The target was a ribonuclease from Nocardioides: MDHDGDTITLFGDDPSPSAVGSVATDETSDGVETGDIDPESGLPWVLQDELPVEAQATLALIDQGGPFPYPGKDGSTFGNFEGLLPDHPRGYYAEYTVITPGSSDRGARRIIAGDGGEYYWTEDHYESFARIARAAGTQQ

The starting antibody Fv, numbered sequentially along its heavy (H:) and light (L:) chains, was: VH: QVQLVQSGAEVKKPGASVKVSCKAFGYTLSKYNTHWVRQAPGQGLEWVGWIRRAKGKTNYAQKFQGRVTMTRDTSISTAYMELSRLRSDDTAVYYCARGQLGYDGMDIWGQGTMVTVSS VL: DIQMTQSPSSVSASVGDRVTIACRASESVENDLNWYQQRPGKAPQLLIYAADNLESGVPSRFSGSGSGTDFTLTINSLQPEDFATYYCQQPYTNLSTFGGGTKLEIK

The two are predicted to dock like this:
């Protein structure tokens, strides 16, 4: 096991993403506070409301199916080649650009969406990730 | 300067093993995937396998399963490929290469290590 | 394993020519297709990643296109340093594979 020191920065005081009204005490029951680690992914939590407004806007676009600012890139498969996210079959993860204000290119910010409803945040072009605790959507 | 420097040429007999080293300079080895690719004389590139950034998990091309082991020693910034039960058709230049973050294109390559297997 | 088939296996061209090299995957690799250049006696170098992204420092005369199973590398105005062998590679599965290569020679 040749695992060099973890470069993932601690963050993500996130509640579990869940439907409004069906949430019990998920934030405290998940142990999510500053520096808390999601045991499923090994990544720090980040609350959706603590993300930059551009990341929150991207989450909304994902919910509605676009339109996306980079349609040839947004929604494409994220390969998880480095294995920083939980292992899943190819095609499980999709990547989305998060606009960096003042940047003339796609910048370094991304959201990765998993088929199971998980979301991950990177602001350093895949160098580190946090798991997003999403605000509850409309209950089914 | 970012680079990968590999160990020197090896001459081996059939049935022996070889362990090729690949030392990283200018970057943290364990923050990237490391690939191994070989090229037999006059032939194309053949992927041998990789050791992934996360947890050092490995995958090997099917023809090398059971004969190859890839490891890394982060304390000396060095990756290794060991190939056992050598045969003459293992004669090739063996390259290590770094996978870029996110997309895993092999953006930095070692200079190659010639391994010759002959009786 | 996904087989990668390159065509042509070799091509003769002159400085200034436009050259197109094809790569076909035996099953879809979506956009996960890389292109490499290898000059004689040298290690390969990354040209293009994820089908159409030009690697930093690679001249703009190189471009990639395609998705799914059919991919193309285009060199729009050959320079003397472009005479080399070109390989496609899929990283789509945990068992990456290369194409057989296309040797680009001076006419």
């Amino acid at each position: 096991m040749d695992h060099d020191g973890d470069t993932i920065t601690l963050f993500g005081d996130d509640p579990s993403p869940s439907a409004v009204g069906s949430v019990a005490t998920d934030e405290t029951s998940d142990g999510v506070e500053t520096g808390d680690i999601d045991p499923e992914s090994g990544l720090p939590w980040v609350l959706q409301d603590e993300l930059p407004v551009e990341a929150q806007a991207t989450l909304a676009l994902i919910d509605q199916g676009g339109p996306f600012p980079y349609p040839g890139k947004d929604g494409s498969t994220f390969g998880n080649f480095e294995g920083l996210l939980p292992d899943h079959p190819r095609g499980y993860y999709a990547e989305y650009t998060v606009i960096t204000p003042g940047s003339s290119d796609r910048g370094a910010r991304r959201i990765i969406a998993g088929d199971g409803g998980e979301y991950y945040w990177t602001e350093d072009h895949y160098e580190s990730f946090a798991r997003i605790a999403r605000a509850a959507g409309t209950q089914q | 300067q970012v680079q990968l420097v590999q160990s020197g040429a090896e001459v081996k007999k059939p049935g022996a093993s070889v362990k090729v080293s690949c030392k990283a300079f200018g970057y943290t080895l364990s923050k990237y995937n490391t690939h191994w690719v070989r090229q037999a004389p006059g032939q194309g590139l053949e992927w041998v396998g990789w050791i992934r950034r996360a947890k050092g998990k490995t995958n090997y091309a099917q023809k090398f399963q059971g004969r190859v082991t890839m490891t890394r020693d982060t304390s000396i910034s060095t990756a290794y490929m060991e190939l056992s039960r050598l045969r003459s058709d293992d004669t090739a230049v063996y390259y290590c290469a770094r996978g870029q973050l996110g997309y895993d294109g092999m953006d930095i390559w070692g200079q190659g290590t010639m391994v010759t297997v002959s009786s | 394993d996904i087989q990668m088939t390159q065509s042509p296996s070799s091509v003769s061209a002159s400085v200034g020519d436009r050259v197109t090299i094809a790569c076909r995957a035996s099953e879809s690799v979506e956009n996960d297709l890389n292109w490499y250049q290898q000059r004689p006696g040298k290690a390969p170098q990354l040209l293009i990643y994820a089908a159409d992204n030009l690697e930093s420092g690679v001249p703009s005369r190189f471009s990639g296109s395609g998705s799914g199973t059919d991919f193309t590398l285009t060199i729009n105005s050959l320079q003397p340093e472009d005479f080399a062998t070109y390989y496609c590679q899929q990283p789509y599965t945990n068992l990456s594979t290369f194409g057989g290569g296309t040797k680009l020679e001076i006419k």

All structures and binding effects described here, however plausible, were computed rather than measured.

The first step made the edit H:L101V in CDR-H3, where the leucine rested against target Glu127. It was predicted to diminish binding sharply, and the starting design remained the parent. The variant could not be placed reliably on the target. Perhaps the shorter, β-branched valine suited the loop poorly.

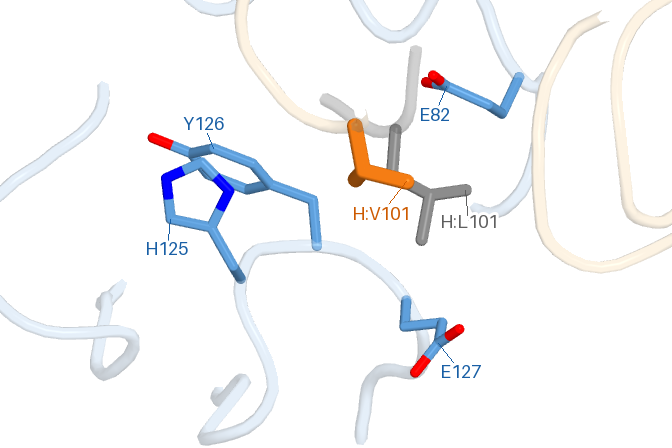
H:L101V with target Glu82, His125, Tyr126 and Glu127; the old side chain is gray, the new one orange and the target residues blue. In every panel, a dashed line is a polar contact in that particular model; a bond that most other predictions lack is treated as absent in the text.

Next came H:T28I, at a CDR-H1 threonine that had no lasting contact with the target. The calculation strongly disfavored it, and it was dropped. Again no dependable binding mode emerged, and the contacts offered no explanation.

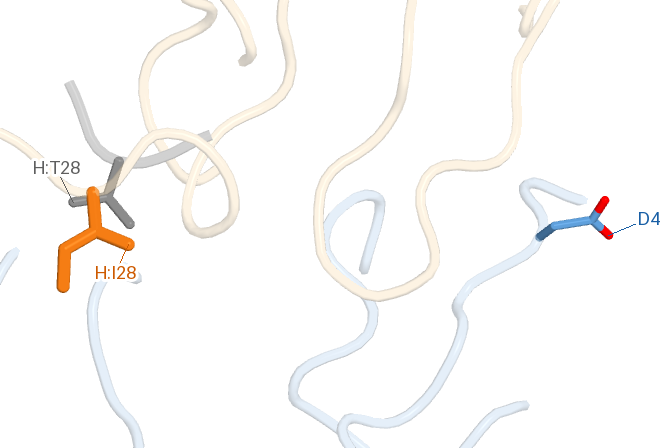
H:T28I with target Asp4.

L:D32F replaced a CDR-L1 aspartate that formed a salt bridge with target Arg90. A large boost in binding was predicted, and the variant became the parent. L:Phe32 lay against target Thr77, Gly79 and Phe81. Elsewhere, L:Asn94 gained a hydrogen bond to target Arg90, while H:Asn33 lost its packing against target Glu82. Covering this loop with an aromatic ring was apparently worth more than the charge pair.

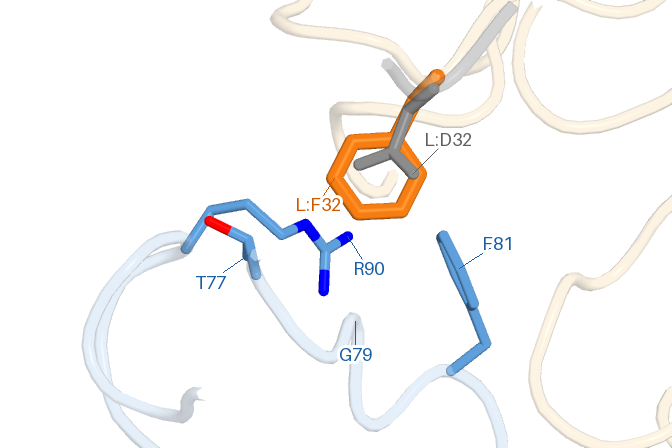
L:D32F with target Thr77, Gly79, Phe81 and Arg90.

In CDR-H3, H:Y103K changed a tyrosine that both touched and hydrogen-bonded to target Tyr126. The edit was favored by the calculation and carried forward. The Fv shifted on the target, and the lysine formed a salt bridge with target Glu95 while still lying along Tyr126. Its long aliphatic stem probably preserved the packing as its tip supplied a complementary charge.

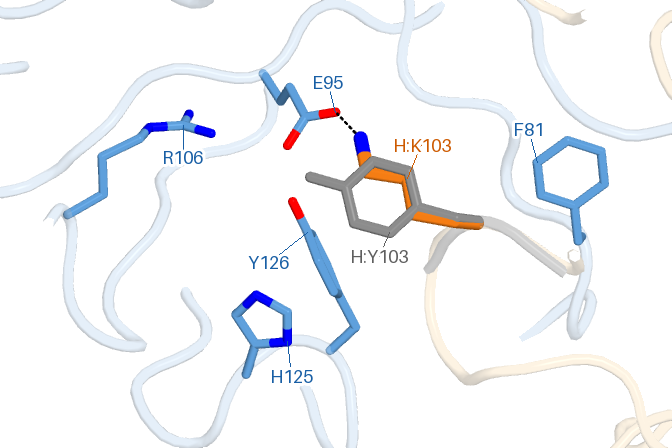
H:Y103K with target Phe81, Glu95, Arg106, His125 and Tyr126.

H:R53K altered a CDR-H2 arginine that leaned on target Glu82 and Leu84 and hydrogen-bonded to the Glu127 backbone. Predicted binding diminished, so the parent was kept. Lysine made the same contacts, leaving the loss without an evident cause.

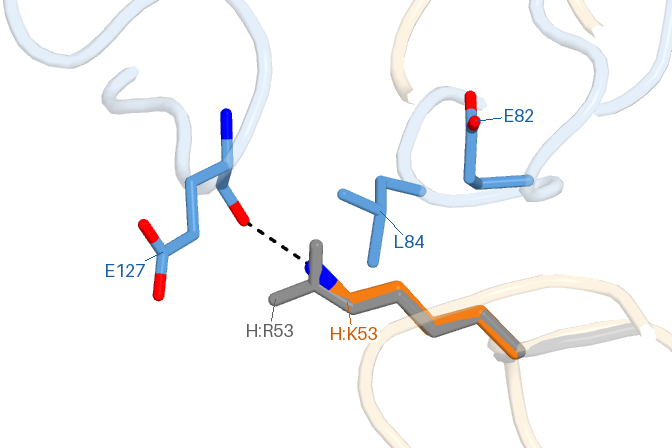
H:R53K with target Glu82, Leu84 and Glu127, the parent superimposed on the new pose.

The following step, H:K103R, exchanged the lysine that paired with target Glu95 and touched Tyr126. The calculation disfavored it, and lysine stayed. Arginine packed against and hydrogen-bonded to Tyr126, but lacked the salt bridge and came close to target Arg106 and Arg110. A positive charge here seemed useful only when it reached the glutamate and cleared the neighboring arginines.

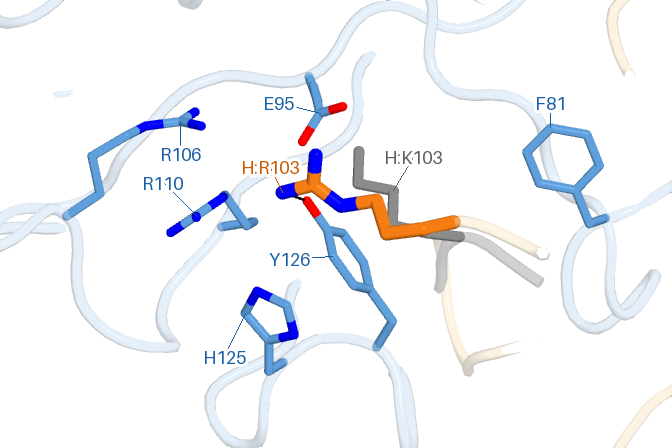
H:K103R with target Glu95, Arg106, Arg110 and Tyr126.

H:R53Y/H:A54I changed adjacent CDR-H2 residues. The arginine contacted target Glu82, Leu84 and the Glu127 backbone, while the alanine touched Gly83 and shared a backbone hydrogen bond with Glu82. The pair was strongly disfavored by the calculation and discarded. Tyrosine kept the packing but lost the bond to Glu127, and isoleucine added packing against Glu82. The pose moved, bringing H:Asp104 near the like charge of target Glu82. Added bulk may have displaced the loop, though neither edit could be blamed alone.

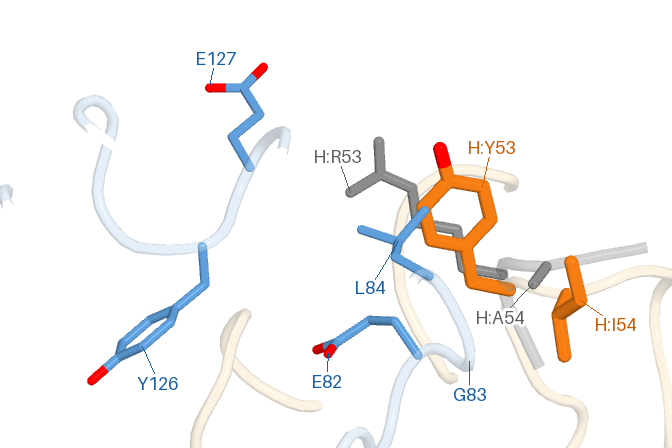
H:R53Y/H:A54I with target Glu82, Gly83, Leu84, Tyr126 and Glu127.

In CDR-H1, H:N33T removed an asparagine that hydrogen-bonded to the backbone of target Phe81. This was predicted to diminish binding and was not kept. Threonine only grazed Phe81 and Glu82. H:Trp50 lost its contact with Phe81, and H:Arg52 gave up its bonds to the target backbone at Asn80 and Phe81, although it now touched Gly83. The longer amide probably helped hold this network together.

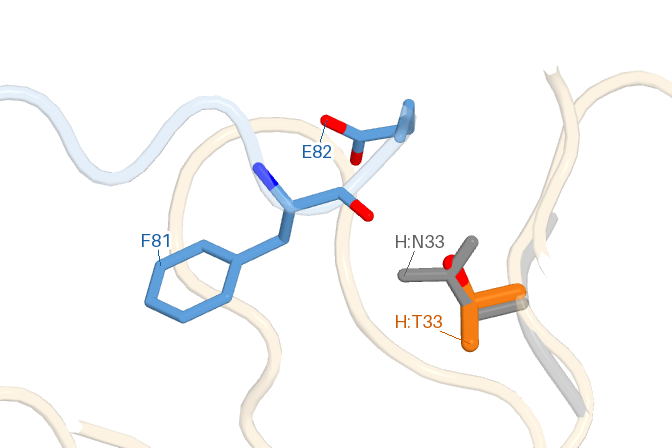
H:N33T with target Phe81 and Glu82.

L:N94D put a charge on the CDR-L3 residue that hydrogen-bonded to target Arg90. The calculation favored the variant, which became the parent. The hydrogen bond turned into a salt bridge, suggesting that aspartate added electrostatic attraction with almost no change in shape.

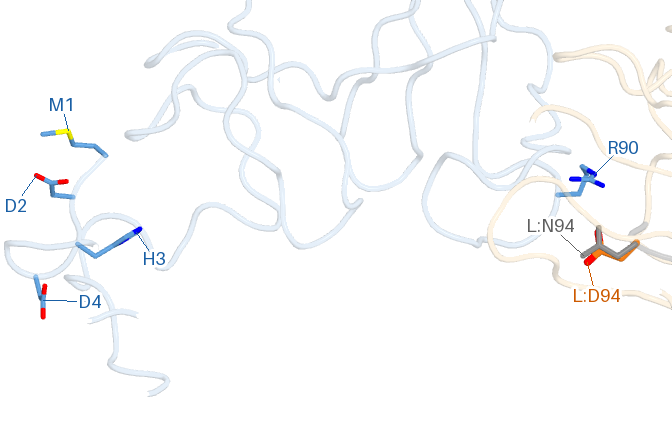
L:N94D with target Arg90 and Met1 through Asp4.

H:G56A/L:N53D combined edits at a CDR-H2 glycine with no persistent target contact and a CDR-L2 asparagine that hydrogen-bonded to target Lys73. Together they were predicted to boost binding, and both were retained. L:Asp53 formed a salt bridge with Lys73, while H:Ala56 found no stable partner. H:Lys57 lost its salt bridge to target Asp87, and H:Asp104 approached target Glu82. The new charge pair was a plausible contributor, but the edits were not tested separately.

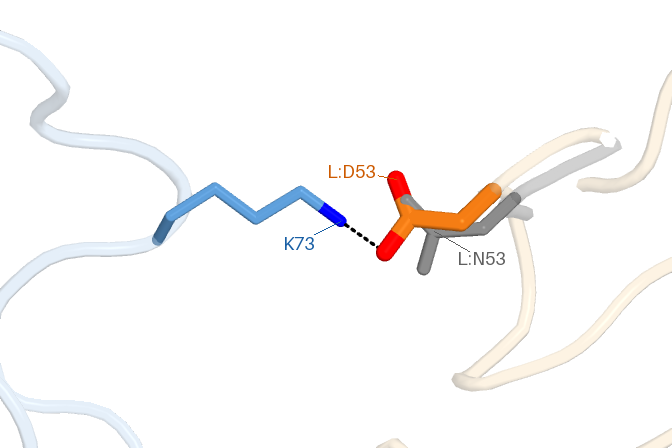
L:N53D with target Lys73.

H:R53Y was then made alone, again replacing the arginine that contacted target Glu82, Leu84 and the Glu127 backbone. Predicted binding was essentially unchanged, and the parent stood. Tyrosine preserved the packing without the hydrogen bond. H:Lys31 lost its salt bridge to Glu127, and H:Arg52 its packing against target Phe81 and Glu82. Why tyrosine was tolerated when lysine was not remained unclear. The result cast suspicion on H:A54I, or the combination, in the earlier pair, although the parent had since changed.

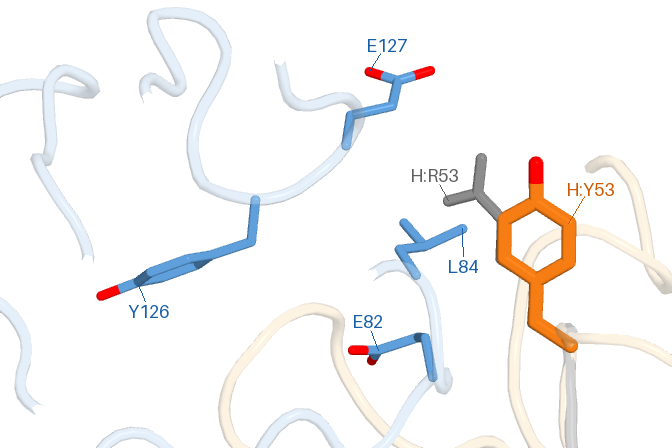
H:R53Y with target Glu82, Leu84, Tyr126 and Glu127.

H:D104W/L:T93N replaced a CDR-H3 aspartate lying against target Phe81 near Glu82, and a CDR-L3 threonine that only brushed target Arg90. The calculation disfavored this step, and it was set aside. Tryptophan still touched Phe81, and asparagine remained marginal to Arg90. Removing the like-charge pairing thus brought no net benefit in this combination, for reasons the contacts did not reveal.

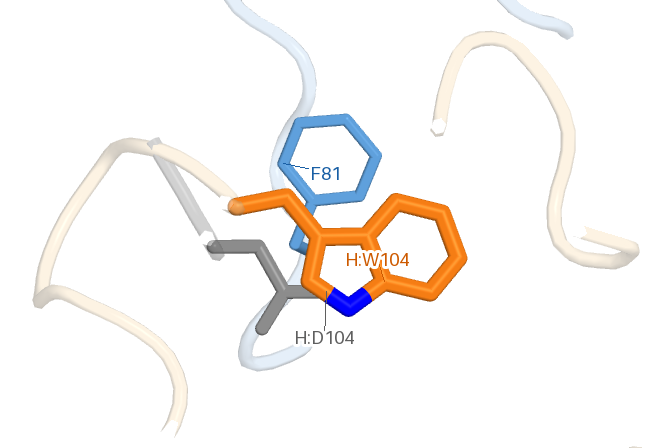
H:D104W with target Phe81.

With H:W50L, a smaller side chain replaced the CDR-H2 tryptophan that sat against target Phe81. The calculation was indifferent, so tryptophan stayed. Leucine made no consistent contact with the target, implying that this particular contact with Phe81 contributed little.

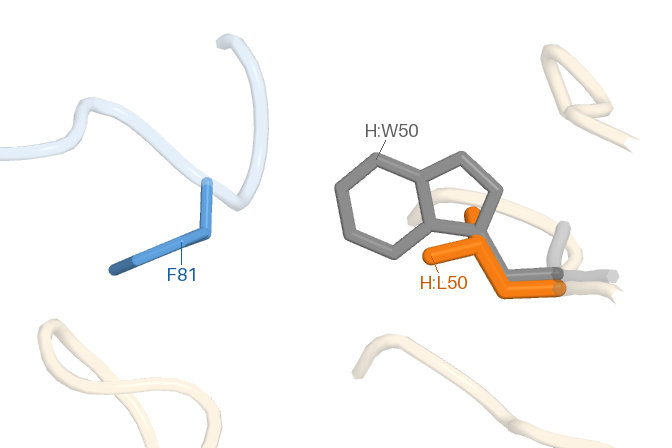
H:W50L with target Phe81.

H:Q100K/H:G102S changed a CDR-H3 glutamine that scarcely reached target Glu82 and a glycine whose backbone hydrogen-bonded to it. Binding was predicted to diminish greatly, and neither edit was kept. Lysine remained peripheral, while serine kept the backbone bond and touched target Tyr126. The Fv repositioned, separating H:Lys31 from target Glu127, H:Lys103 from Tyr126 and L:Phe32 from Arg90. Crowding at the former glycine was one possible cause, though the lysine could not be excluded.

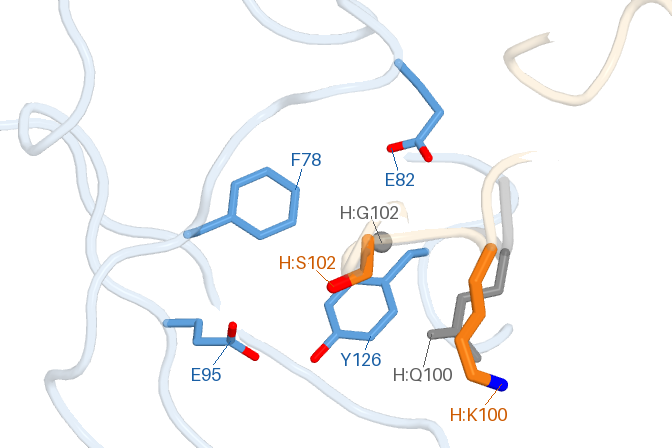
H:Q100K/H:G102S with target Phe78, Glu82, Glu95 and Tyr126.

H:L101P/L:F32Y altered the leucine now resting on target Glu82 and Glu127 and the phenylalanine covering target Thr77, Gly79, Phe81 and Arg90. The calculation heavily disfavored the pair, leaving the parent in place. Proline touched target Tyr126 and Glu127. The new tyrosine packed against Thr77 and Phe81 and hydrogen-bonded to target Glu95 and the Thr77 backbone. L:Glu30 and L:Ala50 also gained hydrogen bonds, but H:Lys31 lost its salt bridge and H:Arg52 some of its packing. Proline may have distorted CDR-H3, or the hydroxyl may have moved the ring; their effects were not separated.

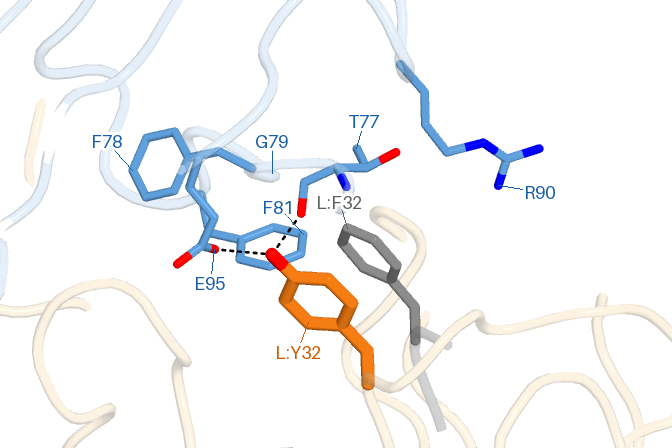
L:F32Y with target Thr77, Phe78, Gly79, Phe81, Arg90 and Glu95.

The best design carried H:G56A/H:Y103K/L:D32F/L:N53D/L:N94D and was strongly favored over the start by the calculation, with a confidently modelled interface: VH: QVQLVQSGAEVKKPGASVKVSCKAFGYTLSKYNTHWVRQAPGQGLEWVGWIRRAKAKTNYAQKFQGRVTMTRDTSISTAYMELSRLRSDDTAVYYCARGQLGKDGMDIWGQGTMVTVSS VL: DIQMTQSPSSVSASVGDRVTIACRASESVENFLNWYQQRPGKAPQLLIYAADDLESGVPSRFSGSGSGTDFTLTINSLQPEDFATYYCQQPYTDLSTFGGGTKLEIK

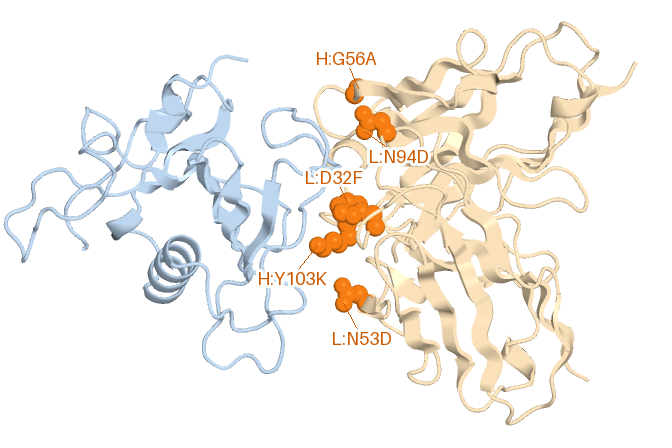
The whole final complex, with the target pale blue, the binder pale orange and side chains that differ from the start as orange spheres.

Overall, the predictions favored a binder that covered the target loop around Phe81 and matched the charges nearby. The clearest gain came from phenylalanine at L:32, spread over target Thr77, Gly79 and Phe81. Lysine was preferred at H:103, where it reached target Glu95, and acidic light-chain residues suited the target's basic ones. L:Asp52 and L:Asp53 paired with target Lys73, although the latter aspartate arrived together with H:Ala56. L:Asp94 paired with target Arg90 when introduced, though that bridge was not among the final model's main contacts.

On the heavy chain, the predictions favored keeping the amide of H:Asn33 on the target Phe81 backbone and H:Leu101 against Glu82 and Glu127. Small residues probably suited H:54 and H:102, whose backbones bonded to Glu82, while H:50 tolerated leucine and H:53 tyrosine. The edits to avoid, by these calculations, were arginine at H:103 beside the target's arginines, lysine at H:53, threonine at H:33, valine at H:101, isoleucine at H:28 and, less certainly, added bulk around target Glu82.